User: The target is the cobalamin binding intrinsic factor-like protein of Pseudoliparis swirei.

Target sequence: MATLLPAALLLLLLPGSPAQDPKQTPFSIMVSNSVKHTASRTFKASVSPGGILLGGMRRLQDSDDGFRFKYTEDVNYGPFLESVNGLAGCHDHRTYWELLVQKPNSHAIPLNVGIGCYIPSAGDVIILNFTKY

Starting antibody Fv, numbered sequentially along each chain: VH: EVQLVESGGGLVQPGGSLRLSCAASGFTISSYWMHWVRQAPGKGLEWVASINPGSGSTYYADSVKGRFTISADTSKNTAYLQMNSLRAEDTAVYYCARGQPVGSQSRSQYFDYWGQGTLVTVSS VL: DIQMTQSPSSLSASVGDRVTITCRASQSINYFLAWYQQKPGKAPKLLIYSAVRLQSGVPSRFSGSRSGTDFTLTISSLQPEDFATYYCQQGFFFDPILTFGQGTKVEIK

Predicted complex (target, then binder):
Amino acid sequence: MATLLPAALLLLLLPGSPAQDPKQTPFSIMVSNSVKHTASRTFKASVSPGGILLGGMRRLQDSDDGFRFKYTEDVNYGPFLESVNGLAGCHDHRTYWELLVQKPNSHAIPLNVGIGCYIPSAGDVIILNFTKY
Amino acid sequence: EVQLVESGGGLVQPGGSLRLSCAASGFTISSYWMHWVRQAPGKGLEWVASINPGSGSTYYADSVKGRFTISADTSKNTAYLQMNSLRAEDTAVYYCARGQPVGSQSRSQYFDYWGQGTLVTVSS
Amino acid sequence: DIQMTQSPSSLSASVGDRVTITCRASQSINYFLAWYQQKPGKAPKLLIYSAVRLQSGVPSRFSGSRSGTDFTLTISSLQPEDFATYYCQQGFFFDPILTFGQGTKVEIK
Repeated sequence: MATLLPAALLLLLLPGSPAQDPKQTPFSIMVSNSVKHTASRTFKASVSPGGILLGGMRRLQDSDDGFRFKYTEDVNYGPFLESVNGLAGCHDHRTYWELLVQKPNSHAIPLNVGIGCYIPSAGDVIILNFTKY
Repeated sequence: EVQLVESGGGLVQPGGSLRLSCAASGFTISSYWMHWVRQAPGKGLEWVASINPGSGSTYYADSVKGRFTISADTSKNTAYLQMNSLRAEDTAVYYCARGQPVGSQSRSQYFDYWGQGTLVTVSS
Repeated sequence: DIQMTQSPSSLSASVGDRVTITCRASQSINYFLAWYQQKPGKAPKLLIYSAVRLQSGVPSRFSGSRSGTDFTLTISSLQPEDFATYYCQQGFFFDPILTFGQGTKVEIK
């Protein structure tokens, strides 16, 4: 008489046996406003290896109620960051969300690509700065 | 190795037409903005036209709008400049230049690779 | 159109000198400015993009800076191969019209 199947079967069906997530590249997103000079906010973020910034922004939005963003698909420029936390750029007021990166022990510099193409490195601080152009 | 090779320049009479070609190698033109920039003898650089070959979007300098047409054939990896109603002031070396990747959200167009140029001379 | 006013139109300098060339945009173009070097009979070569970023393979003696609508190319210690004409170019993506400065010729003194 073998009574091991019920326990062994229950062990095989236990919820929460995780699939291991791929290693994540940790970085930060800082939200700032050069128009109104409000205090900046910094969020911890991550991407899968080789993952793009847009993916890291989506993961942050899904996990932190304090971070929301919207973007549009531009036929020429791809994903274009339109708003962060309800604040949208406006061509009539010449405002937009500029993108900068600060590497460890360095000053911030403008990104040369947008959120759909930048691949974060560990320790990057991505700055989303509301500014005039 | 990225290379751009212009061809099709030459001598043409005012009012004539000429088609320039820019053969690209080492990259796929559908992935990049492509540009034409000209330089009249002894003068500075003047942007002429731009195309996103993936979307078909085109832009022109006012000095050539309505007379010049930029196009691309992605199957041949080649950009073109059709020049109609040519004038003496169109005399220049014409450079093909690679811009920034399409869809990358590059906020700036600048030209990281240039061809050798092809001379267009418009004279009677 | 956005006009780019480049100065000086020419300058003379010696090997080892610090050289500064400026461009002024007629309206804000944020960081969207590039610098090119052109030698006679050759195509231009990209030096600086996004006002401050050094193109791969360009010597570190070249640098760019921005103050509002004023942009500066600096050569910290001029070398013999640096005698050329330099152009600035705006590529502001909100304005599809691209424009160059008129150029600055750097000549040996």

Advisor: Every structure and outcome here is predicted, and none rests on binding measurements.

User: Heavy-chain Gly103 makes a backbone hydrogen bond with target Asn76, while light-chain Ser50 has no steady contact. Could heavy-chain G103L with light-chain S50F boost predicted binding?

Advisor: No, it likely reduces binding, so the starting design remains the parent. No reliable binding pose emerges. Leucine may crowd the backbone pairing, but either mutation could be responsible.

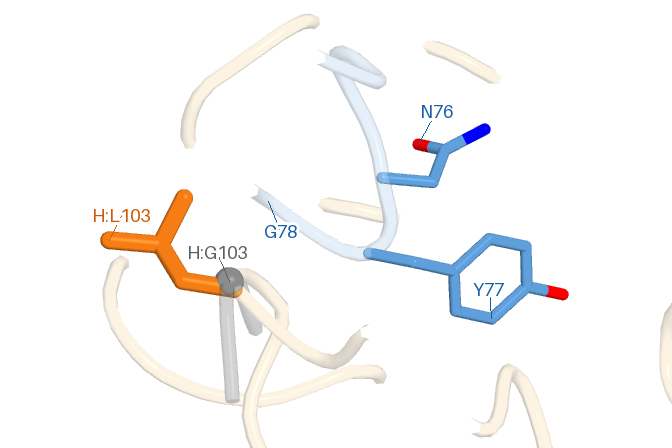
Heavy-chain G103L overlaid on the parent's pose near target Asn76, Tyr77 and Gly78, with old side chains gray, new ones orange and target residues blue. Only one of the repeated predictions is pictured each time, with dashes for its possible hydrogen bonds; only those that persist from model to model count as bonds in the text.

User: Light-chain Phe93 rests against target Tyr77 and Phe80, and its backbone hydrogen-bonds to Tyr77. Does light-chain F93Y with heavy-chain G103F lose or gain predicted affinity?

Advisor: It is predicted to lose affinity, and its placement is uncertain. Both mutants so far enlarge Gly103, which suggests limited room there without proving it.

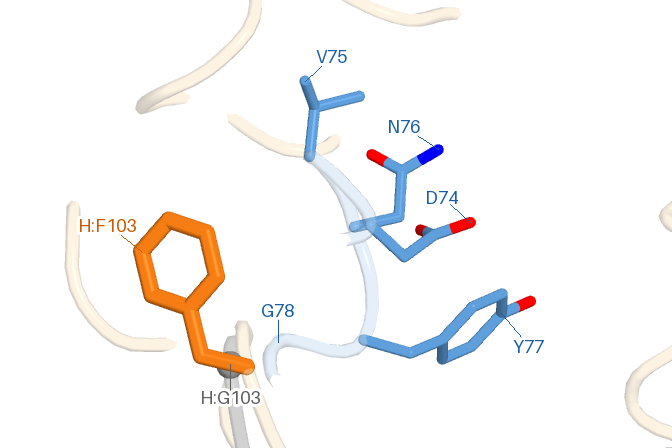
Heavy-chain G103F overlaid on the parent's pose beside target Asp74 through Gly78.

User: Heavy-chain Asn52 hydrogen-bonds to target Asn76, and the light-chain Ser28 backbone to target Arg94. Would heavy-chain N52D with light-chain S28D be a stronger or weaker candidate?

Advisor: Weaker, the predictions suggest, with no dependable pose. Aspartate lacks asparagine's side-chain hydrogen-bond donor, which might matter beside target Asn76.

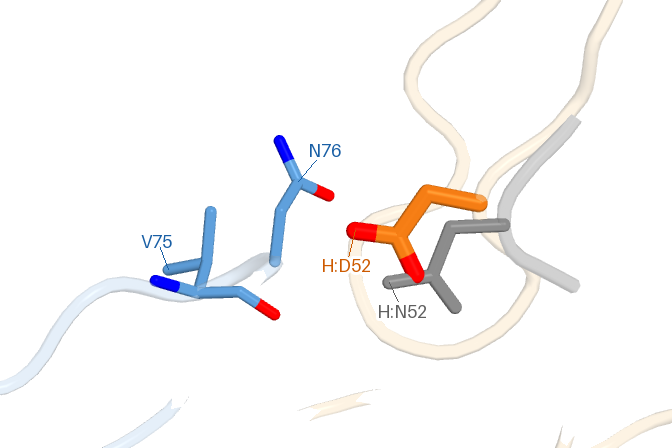
Heavy-chain N52D overlaid on the parent's pose near target Val75 and Asn76.

User: Heavy-chain Ser55 touches target Val75 and, like Asn52, hydrogen-bonds to Asn76. Heavy-chain Ser106 grazes target Asn112 and Val113. Could heavy-chain N52L, S55R and S106G improve modelled binding?

Advisor: No, they likely reduce it. The pose is unresolved, but replacing two polar partners of target Asn76 at once is a plausible cost.

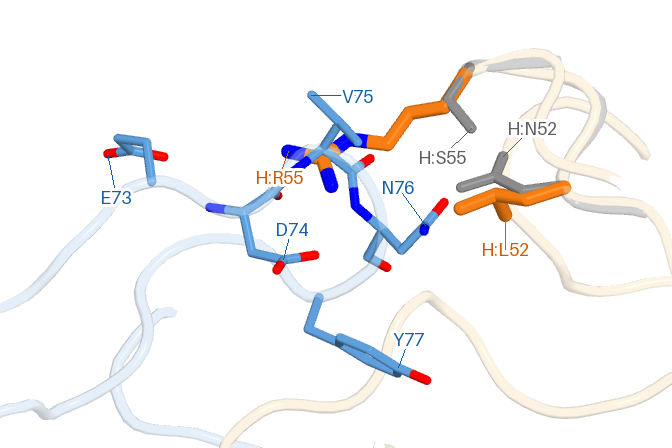
Heavy-chain S55R and N52L overlaid on the parent's pose near target Glu73 through Tyr77.

User: Light-chain Phe92 lies against target Tyr133. Does light-chain F92E with heavy-chain S55P lose or gain predicted affinity?

Advisor: It is expected to lose affinity. The model cannot place it reliably, though proline lacks serine's hydroxyl and glutamate seems a poor substitute for an aromatic contact.

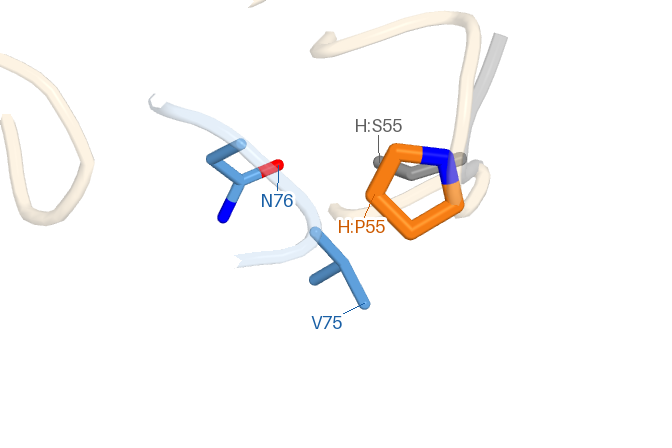
Heavy-chain S55P overlaid on the parent's pose beside target Val75 and Asn76.

User: Heavy-chain Tyr59 brushes target Asn76, while heavy-chain Ser106 and Tyr110 brush Asn112. Would heavy-chain Y59H, S106D and Y110R make a stronger or weaker candidate?

Advisor: Weaker, by prediction, with no trustworthy pose. Such faint original contacts do not explain the result.

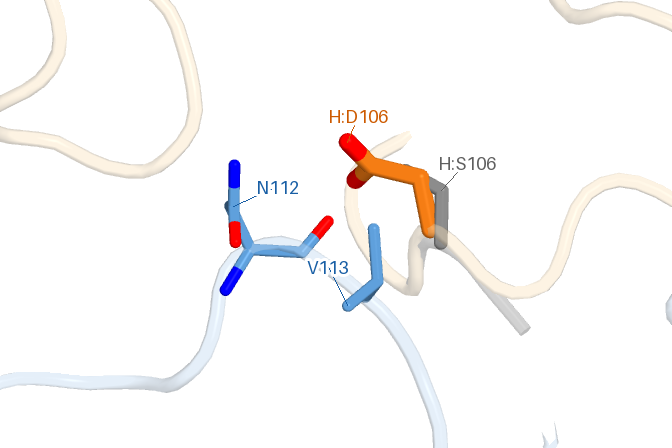
Heavy-chain S106D near target Asn112 and Val113.

User: Light-chain Ser28 bonds through its backbone to target Arg94, and light-chain Asn30 hydrogen-bonds to target Tyr96. Could light-chain S28T and N30G boost predicted binding?

Advisor: Yes, they likely do, and this becomes the parent. Thr28 sits against target Tyr133 and hydrogen-bonds to its backbone, while Gly30 only skims Tyr96. Light-chain Val52 and Arg53 gain contacts with target Pro110 and Asn112, respectively. The pair may let the light chain settle more closely.

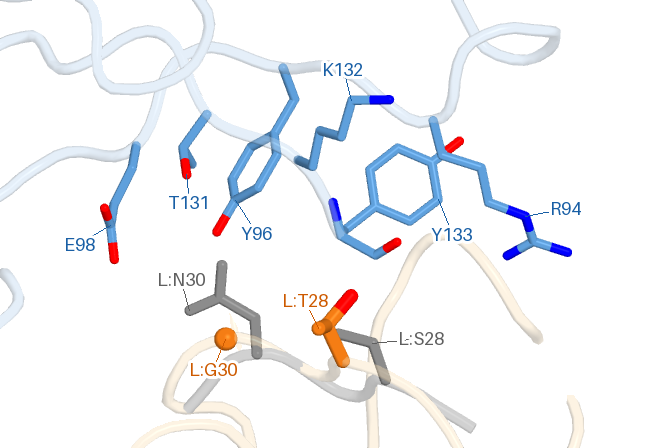
Light-chain S28T and N30G near target Arg94, Tyr96 and Tyr133.

User: In this parent, heavy-chain Gln105 pairs its backbone with target Tyr77 and Gly114 and leans on Gly114. Does heavy-chain Q105G lose or gain predicted affinity?

Advisor: It gains predicted affinity and becomes the parent. Gly105 keeps only the Tyr77 pairing, so the contacts alone do not explain this. Glycine may ease crowding or backbone strain.

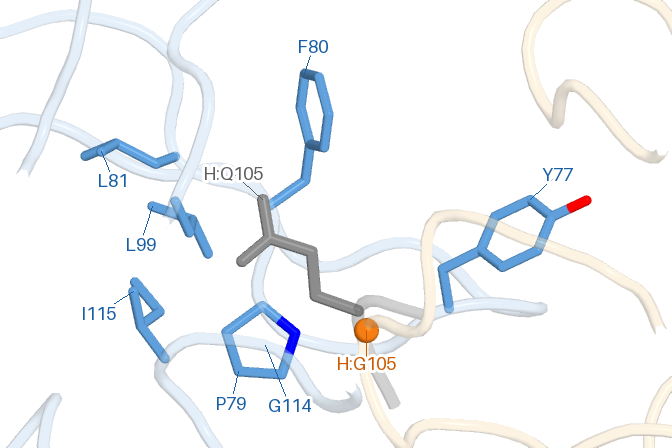
Heavy-chain Q105G near target Tyr77, Phe80 and Gly114.

User: Heavy-chain Tyr59 still grazes target Asn76, and light-chain Phe92 meets target Tyr133. Would heavy-chain Y59F with light-chain F92R be stronger or weaker in the model?

Advisor: Weaker, it seems. Phe59 makes no steady contact, Arg92 approaches target Arg94, and light-chain Thr28 loses its hydrogen bond to Tyr133. Lost aromatic packing and repulsion between the arginines could both contribute.

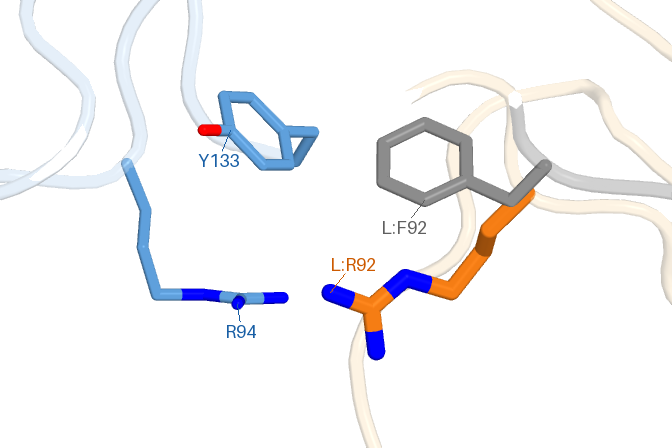
Light-chain F92R beside target Arg94 and Tyr133.

User: Heavy-chain Val102 skims target Asn76, and heavy-chain Ser104 pairs its backbone with target Gly114. Could heavy-chain V102T and S104T boost predicted binding?

Advisor: No, binding likely stays level, and the parent stands. Thr102 remains peripheral, while Thr104 keeps the pairing and reaches target Cys117. These conservative changes apparently leave the main interactions intact.

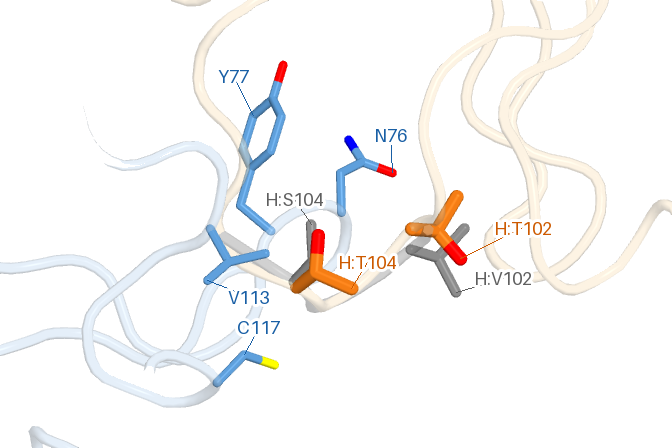
Heavy-chain S104T and V102T near target Asn76, Val113 and Cys117.

User: Heavy-chain Gln100 brushes target Asn112. Heavy-chain Arg107 contacts target Phe80 and Tyr96 and hydrogen-bonds to the Trp97 backbone. Light-chain Phe94 touches target Phe80, Tyr96 and Tyr133. Do heavy-chain Q100T and R107P with light-chain F94L lose or gain predicted affinity?

Advisor: They are predicted to gain affinity, and all three carry forward. Thr100 has no steady contact, Pro107 grazes target Tyr77 and Leu111, and Leu94 retains Phe80 and Tyr133. Heavy-chain Gly105 adds backbone bonds to target Tyr77 and Gly114. Light-chain Thr28 loses its Tyr133 hydrogen bond but reaches target Lys132. Smaller side chains may let the heavy-chain loop seat better, though no single mutation can take the credit.

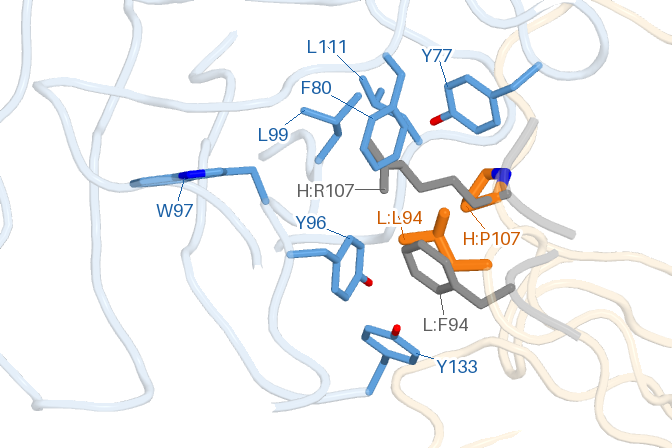
Light-chain F94L and heavy-chain R107P near target Tyr77, Phe80, Tyr96 and Tyr133.

User: Heavy-chain Ser55 contacts target Val75 and Asn76, heavy-chain Gly105 bonds to Tyr77 and Gly114, and light-chain Leu94 meets Phe80 and Tyr133. Would heavy-chain S55Q and G105Y with light-chain L94W be a stronger or weaker candidate?

Advisor: Much weaker, the predictions say. Gln55 loses the hydrogen bond to target Asn76. Tyr105 keeps both backbone pairings and presses against Phe80 and Gly114, while Trp94 trades Tyr133 for Tyr96. Light-chain Phe93 gains a backbone bond to target Tyr77 but leaves Asp74 and Asn76. Two bulky rings around Phe80 may distort the fit.

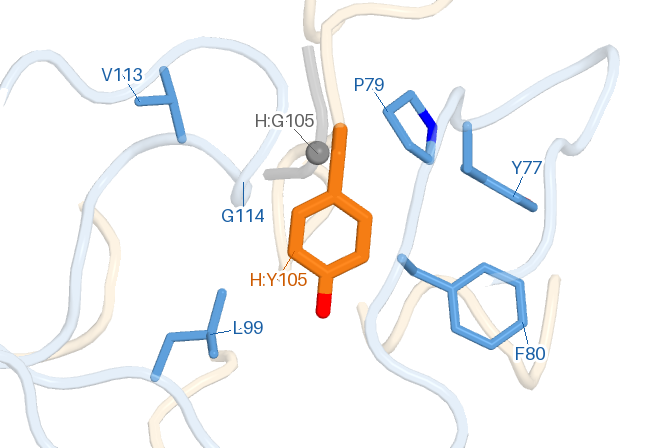
Heavy-chain G105Y near target Tyr77, Phe80 and Gly114.

User: Heavy-chain Ser106 lightly touches target Tyr77 and Asn112 through Gly114. Could heavy-chain S106N improve modelled binding?

Advisor: No, it likely stays level, so the parent is kept. Asn106 lies against target Asn112 and hydrogen-bonds to its backbone, perhaps only replacing bonds to water.

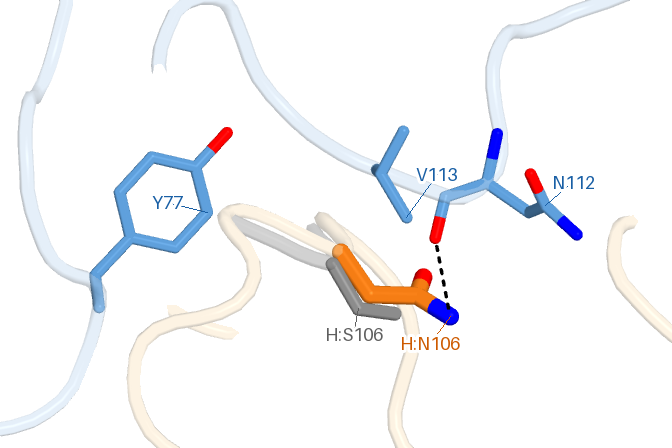
Heavy-chain S106N near target Tyr77, Asn112 and Val113.

User: Heavy-chain Gly103 pairs with the target Asn76 backbone, and light-chain Val52 covers target Ile109 and Pro110. Does heavy-chain G103F with light-chain V52S lose or gain predicted affinity?

Advisor: The predicted loss is large. Phe103 keeps the pairing and contacts target Asn76 through Gly78, but heavy-chain Gly105 loses bonds to Tyr77 and Gly114. Ser52 only brushes Ile109. Despite new light-chain contacts with Tyr77, a displaced heavy-chain loop and lost hydrophobic cover could explain the drop.

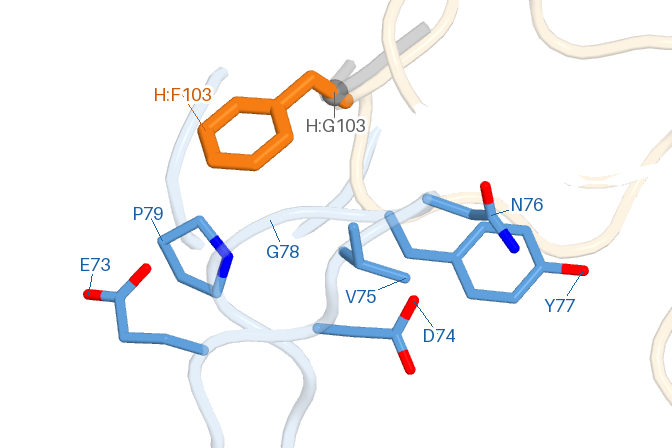
Heavy-chain G103F beside target Glu73 through Pro79.

User: Light-chain Tyr31 rests on target Pro110, and light-chain framework Tyr49 grazes target Asn112. Would light-chain Y31R and Y49G make a stronger or weaker candidate?

Advisor: Far weaker, by prediction. Arg31 keeps Pro110 and forms a salt bridge with target Glu98, but Gly49 has no steady contact. Light-chain Thr28 leaves target Lys132 and Tyr133, and Val52 leaves Ile109. The tyrosines may brace this face in a way the salt bridge cannot replace.

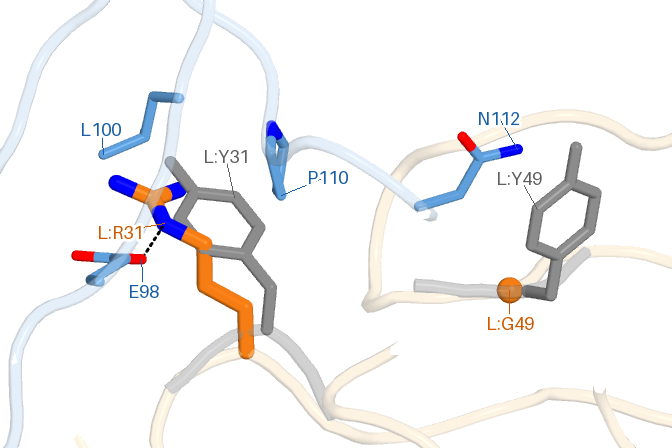
Light-chain Y31R and Y49G near target Glu98, Pro110 and Asn112.

User: Heavy-chain Ser104 still pairs with target Gly114, and Ser106 skims Tyr77 and Asn112 through Gly114. Could heavy-chain S104T and S106D boost predicted binding?

Advisor: Yes, they likely do, and this becomes the parent. Thr104 keeps the pairing and Asp106 settles against target Asn112. Heavy-chain Pro107 now rests on target Tyr77, and light-chain Tyr49 hydrogen-bonds to Asn112, although light-chain Phe93 leaves Asn76. Both mutations appeared earlier in mutants that did not improve, so the benefit probably depends on their pairing or on the reshaped loop.

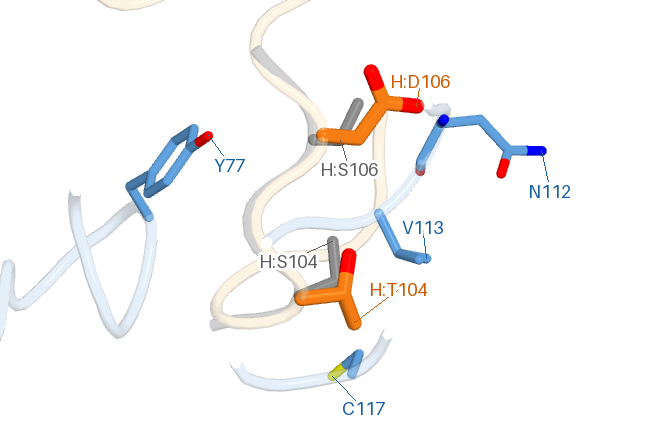
Heavy-chain S104T and S106D near target Tyr77, Asn112 and Cys117.

User: Heavy-chain Pro107 sits against target Tyr77, and light-chain Phe92 against target Tyr96 and Tyr133. Does heavy-chain P107A with light-chain F92D lose or gain predicted affinity?

Advisor: It is predicted to lose a great deal, and no reliable pose remains. Alanine may loosen the loop, while aspartate removes a ring from between two target tyrosines.

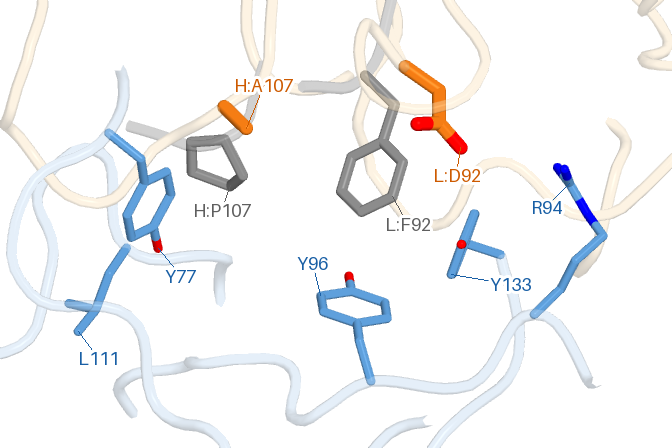
Heavy-chain P107A and light-chain F92D overlaid on the parent's pose near target Tyr77, Tyr96 and Tyr133.

User: Which design is best overall?

Advisor: The current parent, which carries heavy-chain Q100T, S104T, Q105G, S106D and R107P with light-chain S28T, N30G and F94L. It is predicted to bind far better than the starting design, with a confidently modelled interface.

Its sequence: VH: EVQLVESGGGLVQPGGSLRLSCAASGFTISSYWMHWVRQAPGKGLEWVASINPGSGSTYYADSVKGRFTISADTSKNTAYLQMNSLRAEDTAVYYCARGTPVGTGDPSQYFDYWGQGTLVTVSS VL: DIQMTQSPSSLSASVGDRVTITCRASQTIGYFLAWYQQKPGKAPKLLIYSAVRLQSGVPSRFSGSRSGTDFTLTISSLQPEDFATYYCQQGFFLDPILTFGQGTKVEIK

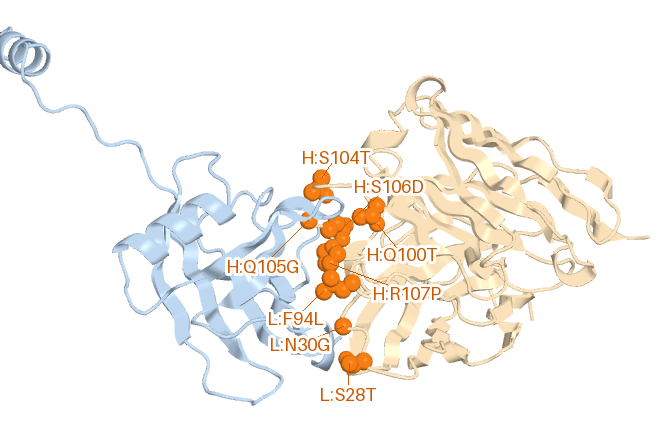
The final complex, with the target pale blue, the binder pale orange and side chains that differ from the start as orange spheres.

User: What does this target want from a binder?

Advisor: The predictions favor a compact heavy-chain loop whose backbone pairs with target Asn76, Tyr77 and Gly114, using Gly103, Thr104 and Gly105, followed by Asp106 and Pro107. Small polar heavy-chain side chains, Asn52, Ser55 and Ser57, hydrogen-bond to target Asn76, with heavy-chain Trp33 alongside.

On the light chain, they favor hydrophobic Phe92, Phe93 and Leu94 against the target's aromatic Tyr77, Phe80, Tyr96 and Tyr133. Light-chain Tyr31 and Val52 cover target Pro110, Tyr49 hydrogen-bonds to Asn112, and Arg53 to the Pro110 backbone. Light-chain Thr28 meets target Lys132 and Tyr133, and light-chain Asp95 forms a salt bridge with target Arg94.

They disfavor bulk at heavy-chain 103 and 105, charge at light-chain 92, removing the polar partners of target Asn76, and stripping light-chain Tyr31, Tyr49 or Val52. Most of these warnings come from combined mutations, so individual blame remains uncertain.